# Shaping a nanobody against a sigma-54 protein

Our target is a protein from unclassified Betaproteobacteria, annotated as RNA polymerase subunit sigma-54, and the sequence may cover just one domain. The site combines a strand near its N terminus, a neighbouring helix and the adjoining loops.

Here is the target: MQIPLQITIRDFSHSPALSSRIREKAEKLQDLHPGIVSCRVTVEELGKHQRHGHHFRARVDVRIPGKELVAHHEDEDAFAALREAFDSVRRQLEEAARPTRREIKARSPVGSA

And here is our starting nanobody: QVQLQESGGGLVQPGGSLRLSCSASGSNIVVDDMGWYRQALGKQRELVANILIDGTIKYIDSVKGRFTISRDNAKNMVYLQMNSLKPEDTAVYFCNALILLNPGSYTLNQYWGQGTQVTVSS

The predicted pose of the binder on its target:
Amino acid sequence: MQIPLQITIRDFSHSPALSSRIREKAEKLQDLHPGIVSCRVTVEELGKHQRHGHHFRARVDVRIPGKELVAHHEDEDAFAALREAFDSVRRQLEEAARPTRREIKARSPVGSA
Amino acid sequence: QVQLQESGGGLVQPGGSLRLSCSASGSNIVVDDMGWYRQALGKQRELVANILIDGTIKYIDSVKGRFTISRDNAKNMVYLQMNSLKPEDTAVYFCNALILLNPGSYTLNQYWGQGTQVTVSS
């Protein structure tokens, strides 16, 4: 399945390695969760004037039918921020796919006796 | 309107060769990464090779030494030279690109071609 993927880089130079990594992560996520209908990723360098040097924020926004799942993470390493944001969205996707305890109990009456 | 168009697929005997081509067209576009994916019957689509705008190339292990990716940035073309073809290379091959619309933007959008069939059979 081909999904729309949009990658936005803000406030630092485009890195082909970073955009390639984003594409790989999005494809792996779709392989595991075919209900995804779109993925938007933003990576932004924060605080060029901060005393800590370079900090990056990665935001991953994934849509499934009827729902938008969003996570972001900050790190001194843009690739680490990206990895953590994708991991968080993956966990949200896994949680959204699980039936609730109330739904399970309603469907499966206790014992035929 | 951005379009990716593949050509060069076909039927070939084991050990044969094919060269796939893909063009990206559209007004005011800058083509960033380009590459080739394939999807065999009953399998998920997989990367075969890509070539980044800086010239960095990546291949999956099963095609290293047999396939060569190249690009012509002036023409927005990417090529896949496929040598020593094996039956397991049979698949629909898709062109893929990340493209900036309007060169002042840092927003990249992913585009896919329609695919071209490659069949390796005696």

Every structure you will meet is computed, and every outcome reflects a predicted interface rather than a measured affinity. Numbering runs sequentially along each chain, without an antibody scheme.

At the start, the nanobody's CDR3 loop lies along the target's strand, with Y106, L108 and Q110 making backbone hydrogen bonds to target I9, I7 and L5. At the helix, binder D33 and K58 form salt bridges with target R23 and E24. Each trial makes one swap in the current lead, the best nanobody so far, and is compared with it.

## Trial 1: T107Y

T107Y, in CDR3, underperforms in silico. The threonine rests against target Q6 and hydrogen-bonds to target T8, while the tyrosine variant cannot be placed reliably. Its hydroxyl may sit too far out to make that bond.

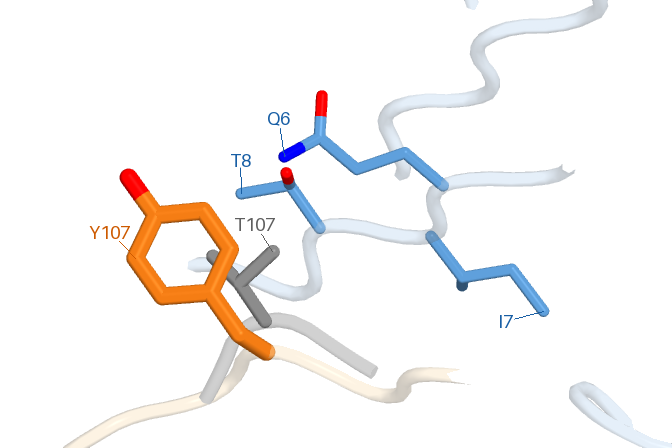
T107Y, with the old side chain gray, the new one orange, and target Q6, I7 and T8 blue. In every panel, a dashed line is a polar contact in that particular model; a bond that most other predictions lack is treated as absent in the text.

## Trial 2: Q110E

Q110E brings a predicted loss. This CDR3 glutamine lies against target L5 as well as pairing with its backbone. Glutamate leaves the complex uncertain, and since its shape is so similar, the added charge is our likeliest suspect.

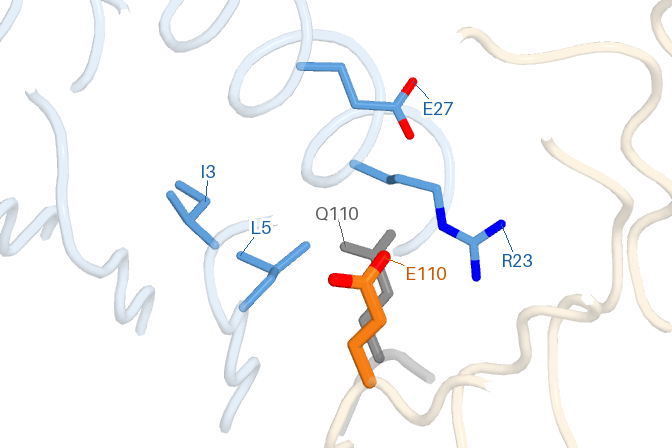
Q110E beside target I3, L5, R23 and E27.

## Trial 3: L98I

With L98I, the design comes out behind in the prediction. The CDR3 leucine leans on target R23, but isoleucine yields no trustworthy arrangement. Both are hydrophobic, which suggests that shape matters here.

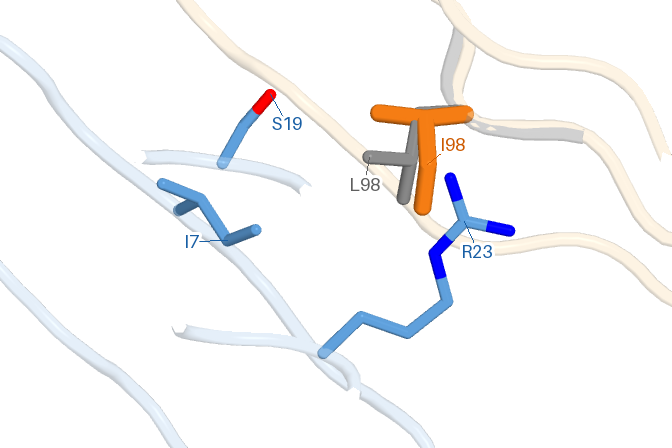
L98I laid onto the earlier design's pose, near target I7, S19 and R23.

## Trial 4: N50L

N50L, in CDR2, comes out about level. Asparagine only grazes target R23, and leucine only grazes target S20 and R23. Binder I53 picks up contact with target P16, but we keep the current lead.

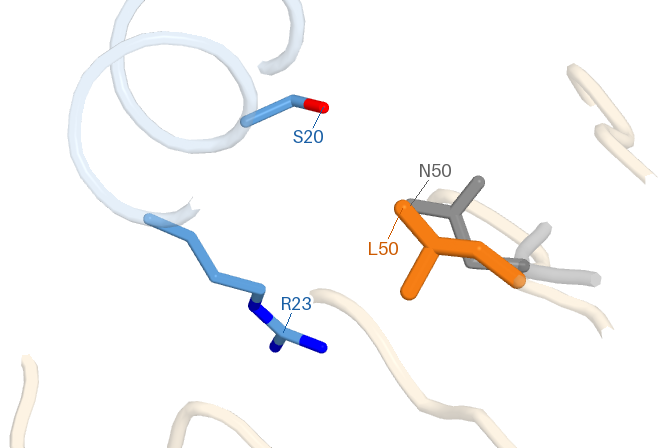
N50L with target S20 and R23.

## Trial 5: Y106G

Back in CDR3, Y106G underperforms in silico. Tyrosine sits against target I9 and pairs with its backbone, whereas the glycine variant has no dependable placement. Glycine's flexibility may make the pairing harder to hold.

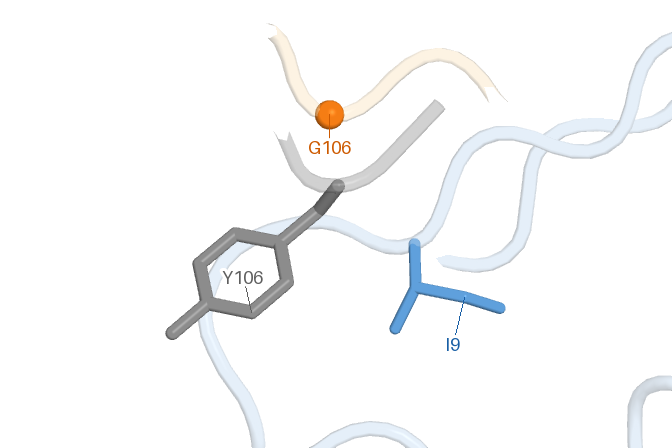
Y106G overlaid on the earlier design's pose, beside target I9.

## Trial 6: Y106P

Y106P leaves the prediction about unchanged, so tyrosine stays. Proline keeps the backbone bond to target I9 and meets target T8, while binder Y37 gains a hydrogen bond to target R23. Recalling glycine, we can infer that a restrained backbone matters more here than an aromatic ring.

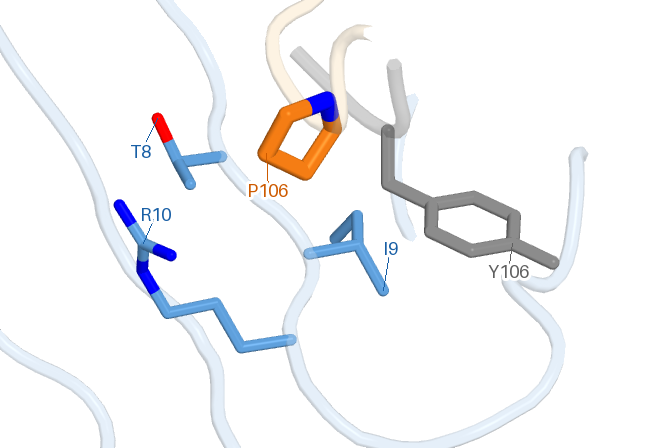
Y106P alongside target T8, I9 and R10.

## Trial 7: L98Y

L98Y gives a predicted loss. We trade leucine's contact with target R23 for a complex too uncertain to interpret. With isoleucine also behind, this spot may tolerate neither extra bulk nor different branching.

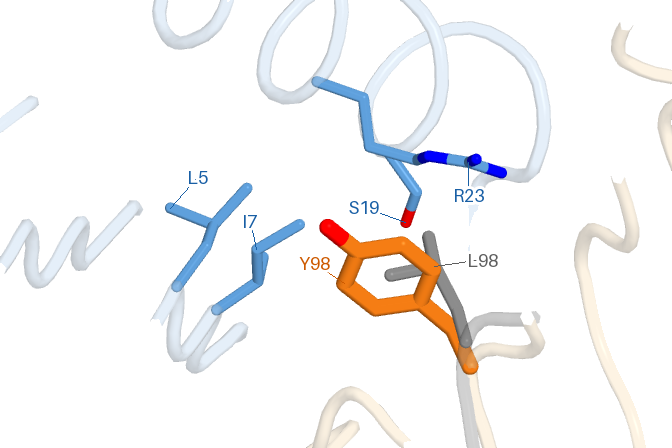
L98Y among target L5, I7, S19 and R23.

## Trial 8: D54Y

In CDR2, D54Y comes out behind in the prediction. Aspartate scarcely reaches target P16, and the tyrosine variant's position is unresolved. The contacts don't explain this result.

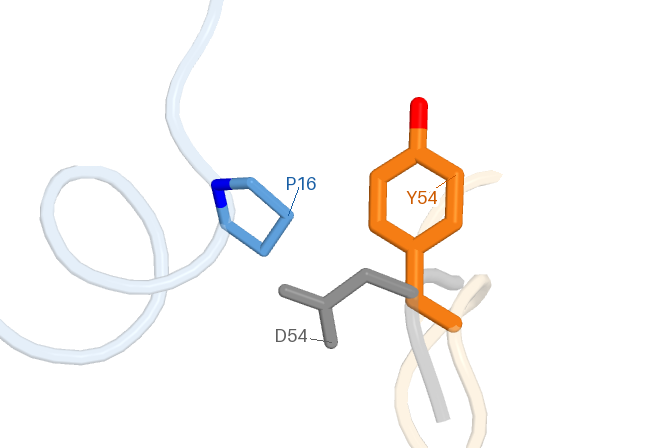
D54Y next to target P16.

## Trial 9: N109Y

N109Y outperforms the starting design in silico and becomes the current lead. This CDR3 asparagine hydrogen-bonds to target Q6, and tyrosine lies against that residue instead. A broad ring may cover the strand's surface better. Elsewhere, binder L108 settles against target I7 and binder D32 gains a hydrogen bond to target S19, though binder T107 loses its packing with Q6.

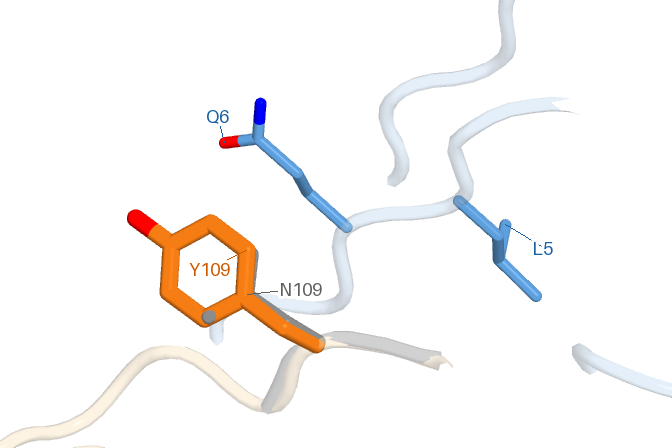
N109Y with target L5 and Q6.

## Trial 10: N50S

N50S makes little predicted difference and is not kept. Asparagine now brushes target S20 and R23, and serine brushes only R23, while binder D54 gains contact with target P16. Position 50 looks peripheral.

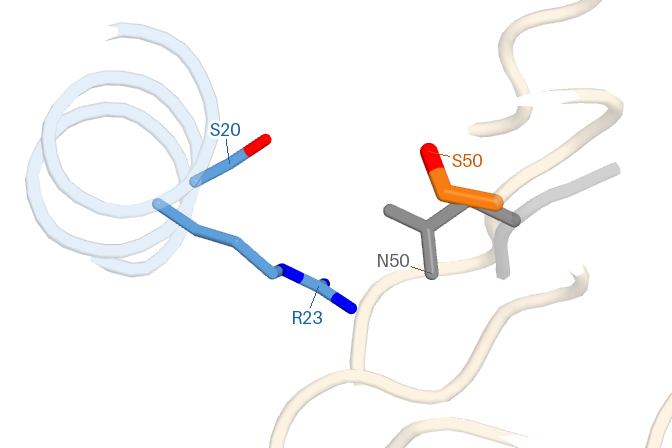
N50S near target S20 and R23.

## Trial 11: L108N

A large predicted loss follows L108N. Leucine, midway along the paired CDR3 segment, both nestles against target I7 and bonds to its backbone. No reliable complex emerges with asparagine, which perhaps offers too little nonpolar surface to cover that isoleucine.

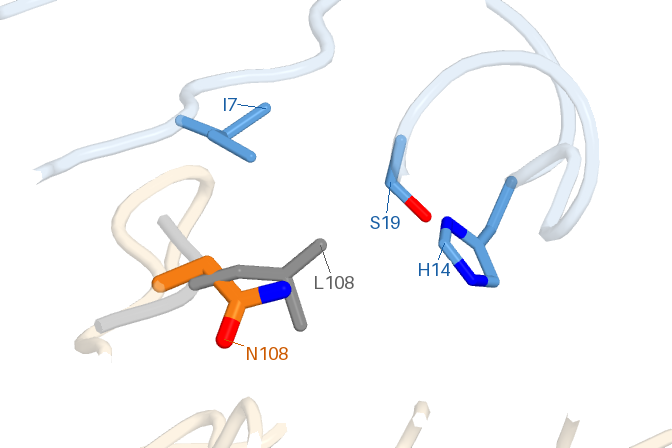
L108N placed on the earlier design's pose, with target I7, H14 and S19.

## Trial 12: D33E

D33E, in CDR1, comes out far ahead in the prediction, and we carry it forward with N109Y. Glutamate keeps aspartate's salt bridge to target R23 and also lies against that arginine, while binder L108 gains contact with target H14. The charge is the same, so the extra methylene probably supplies the reach for a closer fit.

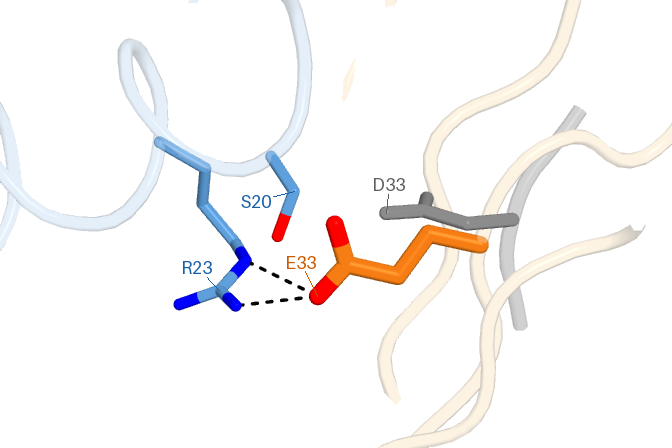
D33E facing target S20 and R23.

## Trial 13: N96L

N96L delivers a predicted gain and joins the current lead. This CDR3 asparagine, hydrogen-bonded to target R23 in the starting design, by now hardly reaches it. Leucine presses against the arginine, and binder Y37 and Q110 gain packing there too. Arginine has a hydrocarbon stem beneath its charged tip, so a nonpolar neighbour plausibly complements the salt bridge.

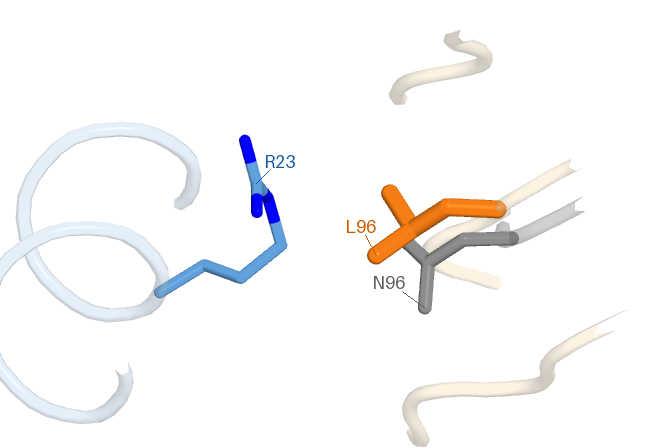
N96L beside target R23.

## Trial 14: L52R

L52R underperforms by a wide margin in silico. The CDR2 leucine covers target P16 and S20 at the start of the helix. Arginine meets target P16 and A17 instead, and binder Y37 loses its packing against target R23. Giving up a nonpolar fit across P16 and S20 may be the cost.

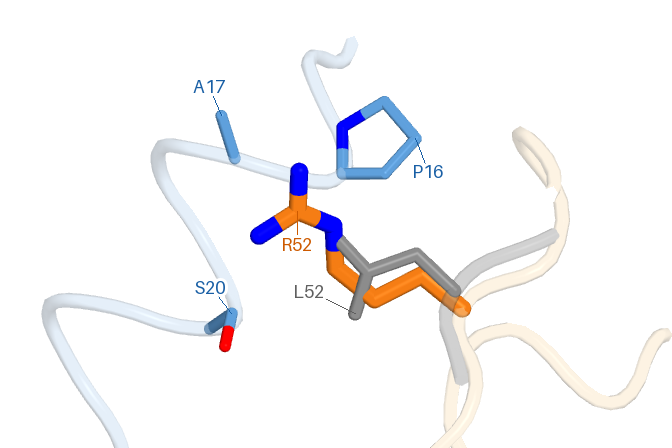
L52R with target P16, A17 and S20.

## Trial 15: L108R

L108R roughly ties with the current lead, so leucine stays. Arginine preserves both the backbone bond and the packing with target I7, reaches target I9, and hydrogen-bonds to target H14 where leucine rests against it. Other contacts come and go. Unlike asparagine, arginine has a long stem that may stand in for leucine.

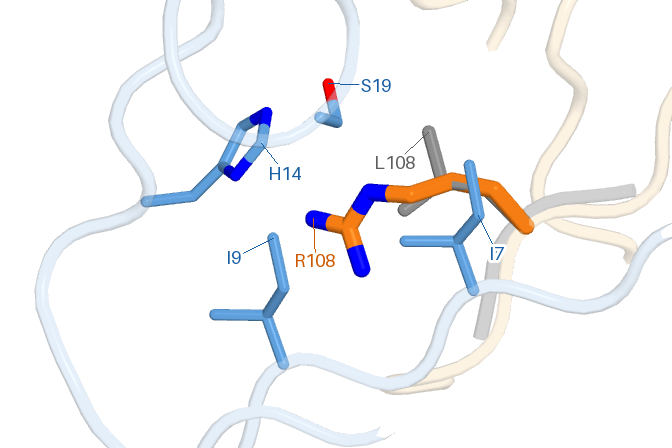
L108R among target I7, I9, H14 and S19.

## Trial 16: L52D

L52D produces a large predicted loss. Aspartate retains leucine's contact with target P16 but not with S20, and binder D32 trades packing against target H14 for a hydrogen bond to target S19. Both charges fare poorly at position 52, pointing to a nonpolar preference.

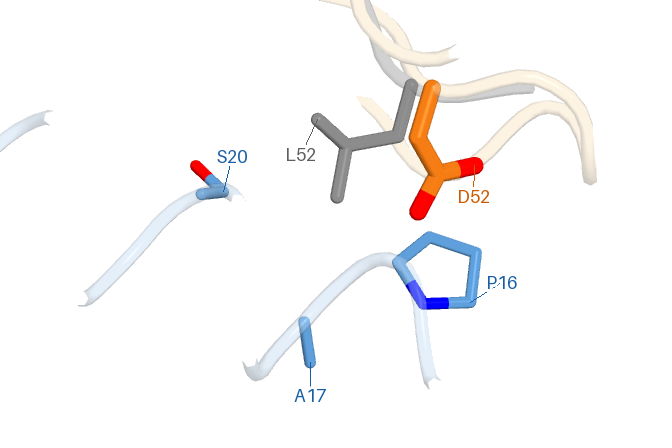
L52D near target P16, A17 and S20.

## Trial 17: D32P

For D32P, in CDR1, the prediction holds about steady, and the swap is left out. Proline gives up the hydrogen bond to target H14 but still sits against target H14 and P16, while binder E33 gains packing with target S20. That bond appears dispensable.

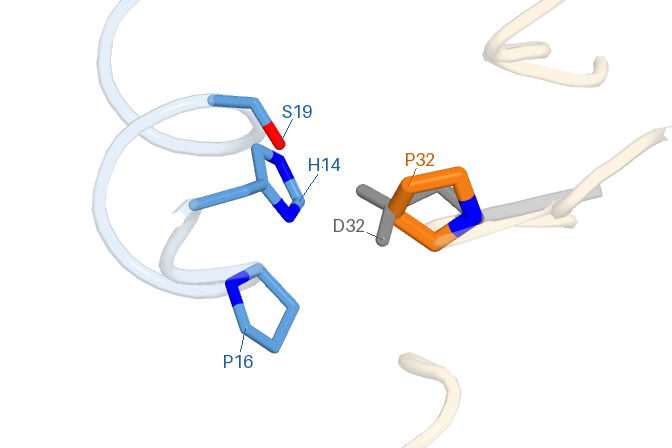
D32P beside target H14, P16 and S19.

## Trial 18: L52A

L52A comes out far behind in the prediction. Where leucine spans target P16 and S20, alanine only skims P16, and binder D32, T107 and L108 also lose packing. Being nonpolar is apparently not enough without leucine's reach.

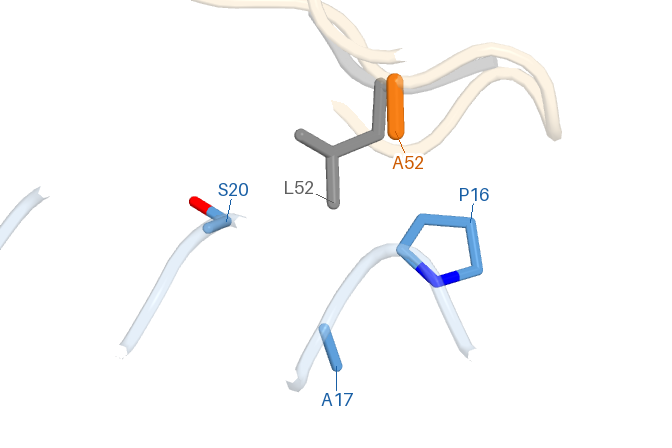
L52A facing target P16, A17 and S20.

## Trial 19: D54E

D54E brings neither a clear predicted gain nor a loss. The longer glutamate rests on target P16, which aspartate only grazes, but the current lead stands.

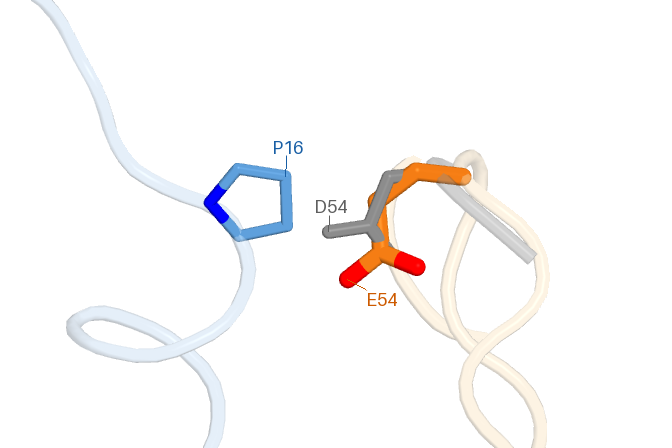
D54E with target P16.

## What this target wants from a binder

The best design overall carries D33E, N96L and N109Y. It far outperforms the start in silico, and its interface is predicted with confidence.

Here is its sequence: QVQLQESGGGLVQPGGSLRLSCSASGSNIVVDEMGWYRQALGKQRELVANILIDGTIKYIDSVKGRFTISRDNAKNMVYLQMNSLKPEDTAVYFCLALILLNPGSYTLYQYWGQGTQVTVSS

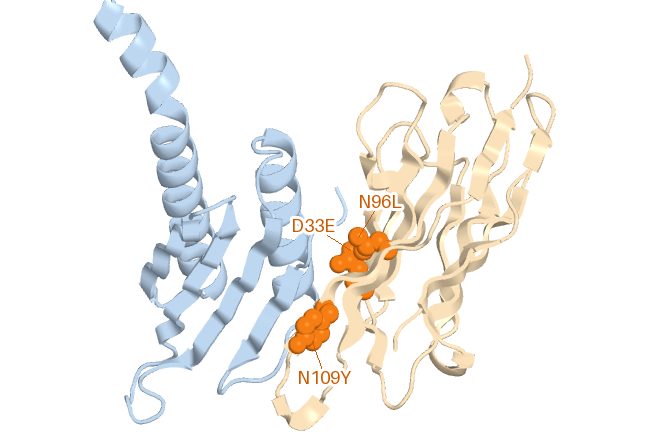
The whole final complex, target pale blue and binder pale orange, with the side chains changed by D33E, N96L and N109Y as orange spheres.

So what do the predictions favor? Along the target's strand, they favor backbone pairing through binder positions 106, 108 and 110. That goes with tyrosine or proline at 106, threonine at 107, a side chain with ample hydrocarbon at 108, tyrosine at 109 and neutral glutamine at 110.

On the helix, they favor surrounding target R23, with binder E33 supplying the opposite charge and binder L96, L98 and Y37 the packing. Binder L52 spans target P16 and S20, and every replacement tried loses the S20 contact. Binder K58 and W112 meet target E24 and Q2, though, like Y37, they go untested. Binder positions 32 and 50 look more forgiving.

The predictions steer us away from a charged or tiny side chain at binder position 52, tyrosine at 54 or 107, isoleucine or tyrosine at 98, glycine at 106, asparagine at 108 and glutamate at 110. Above all, they favor a well-paired strand and a snug fit around the target's arginine.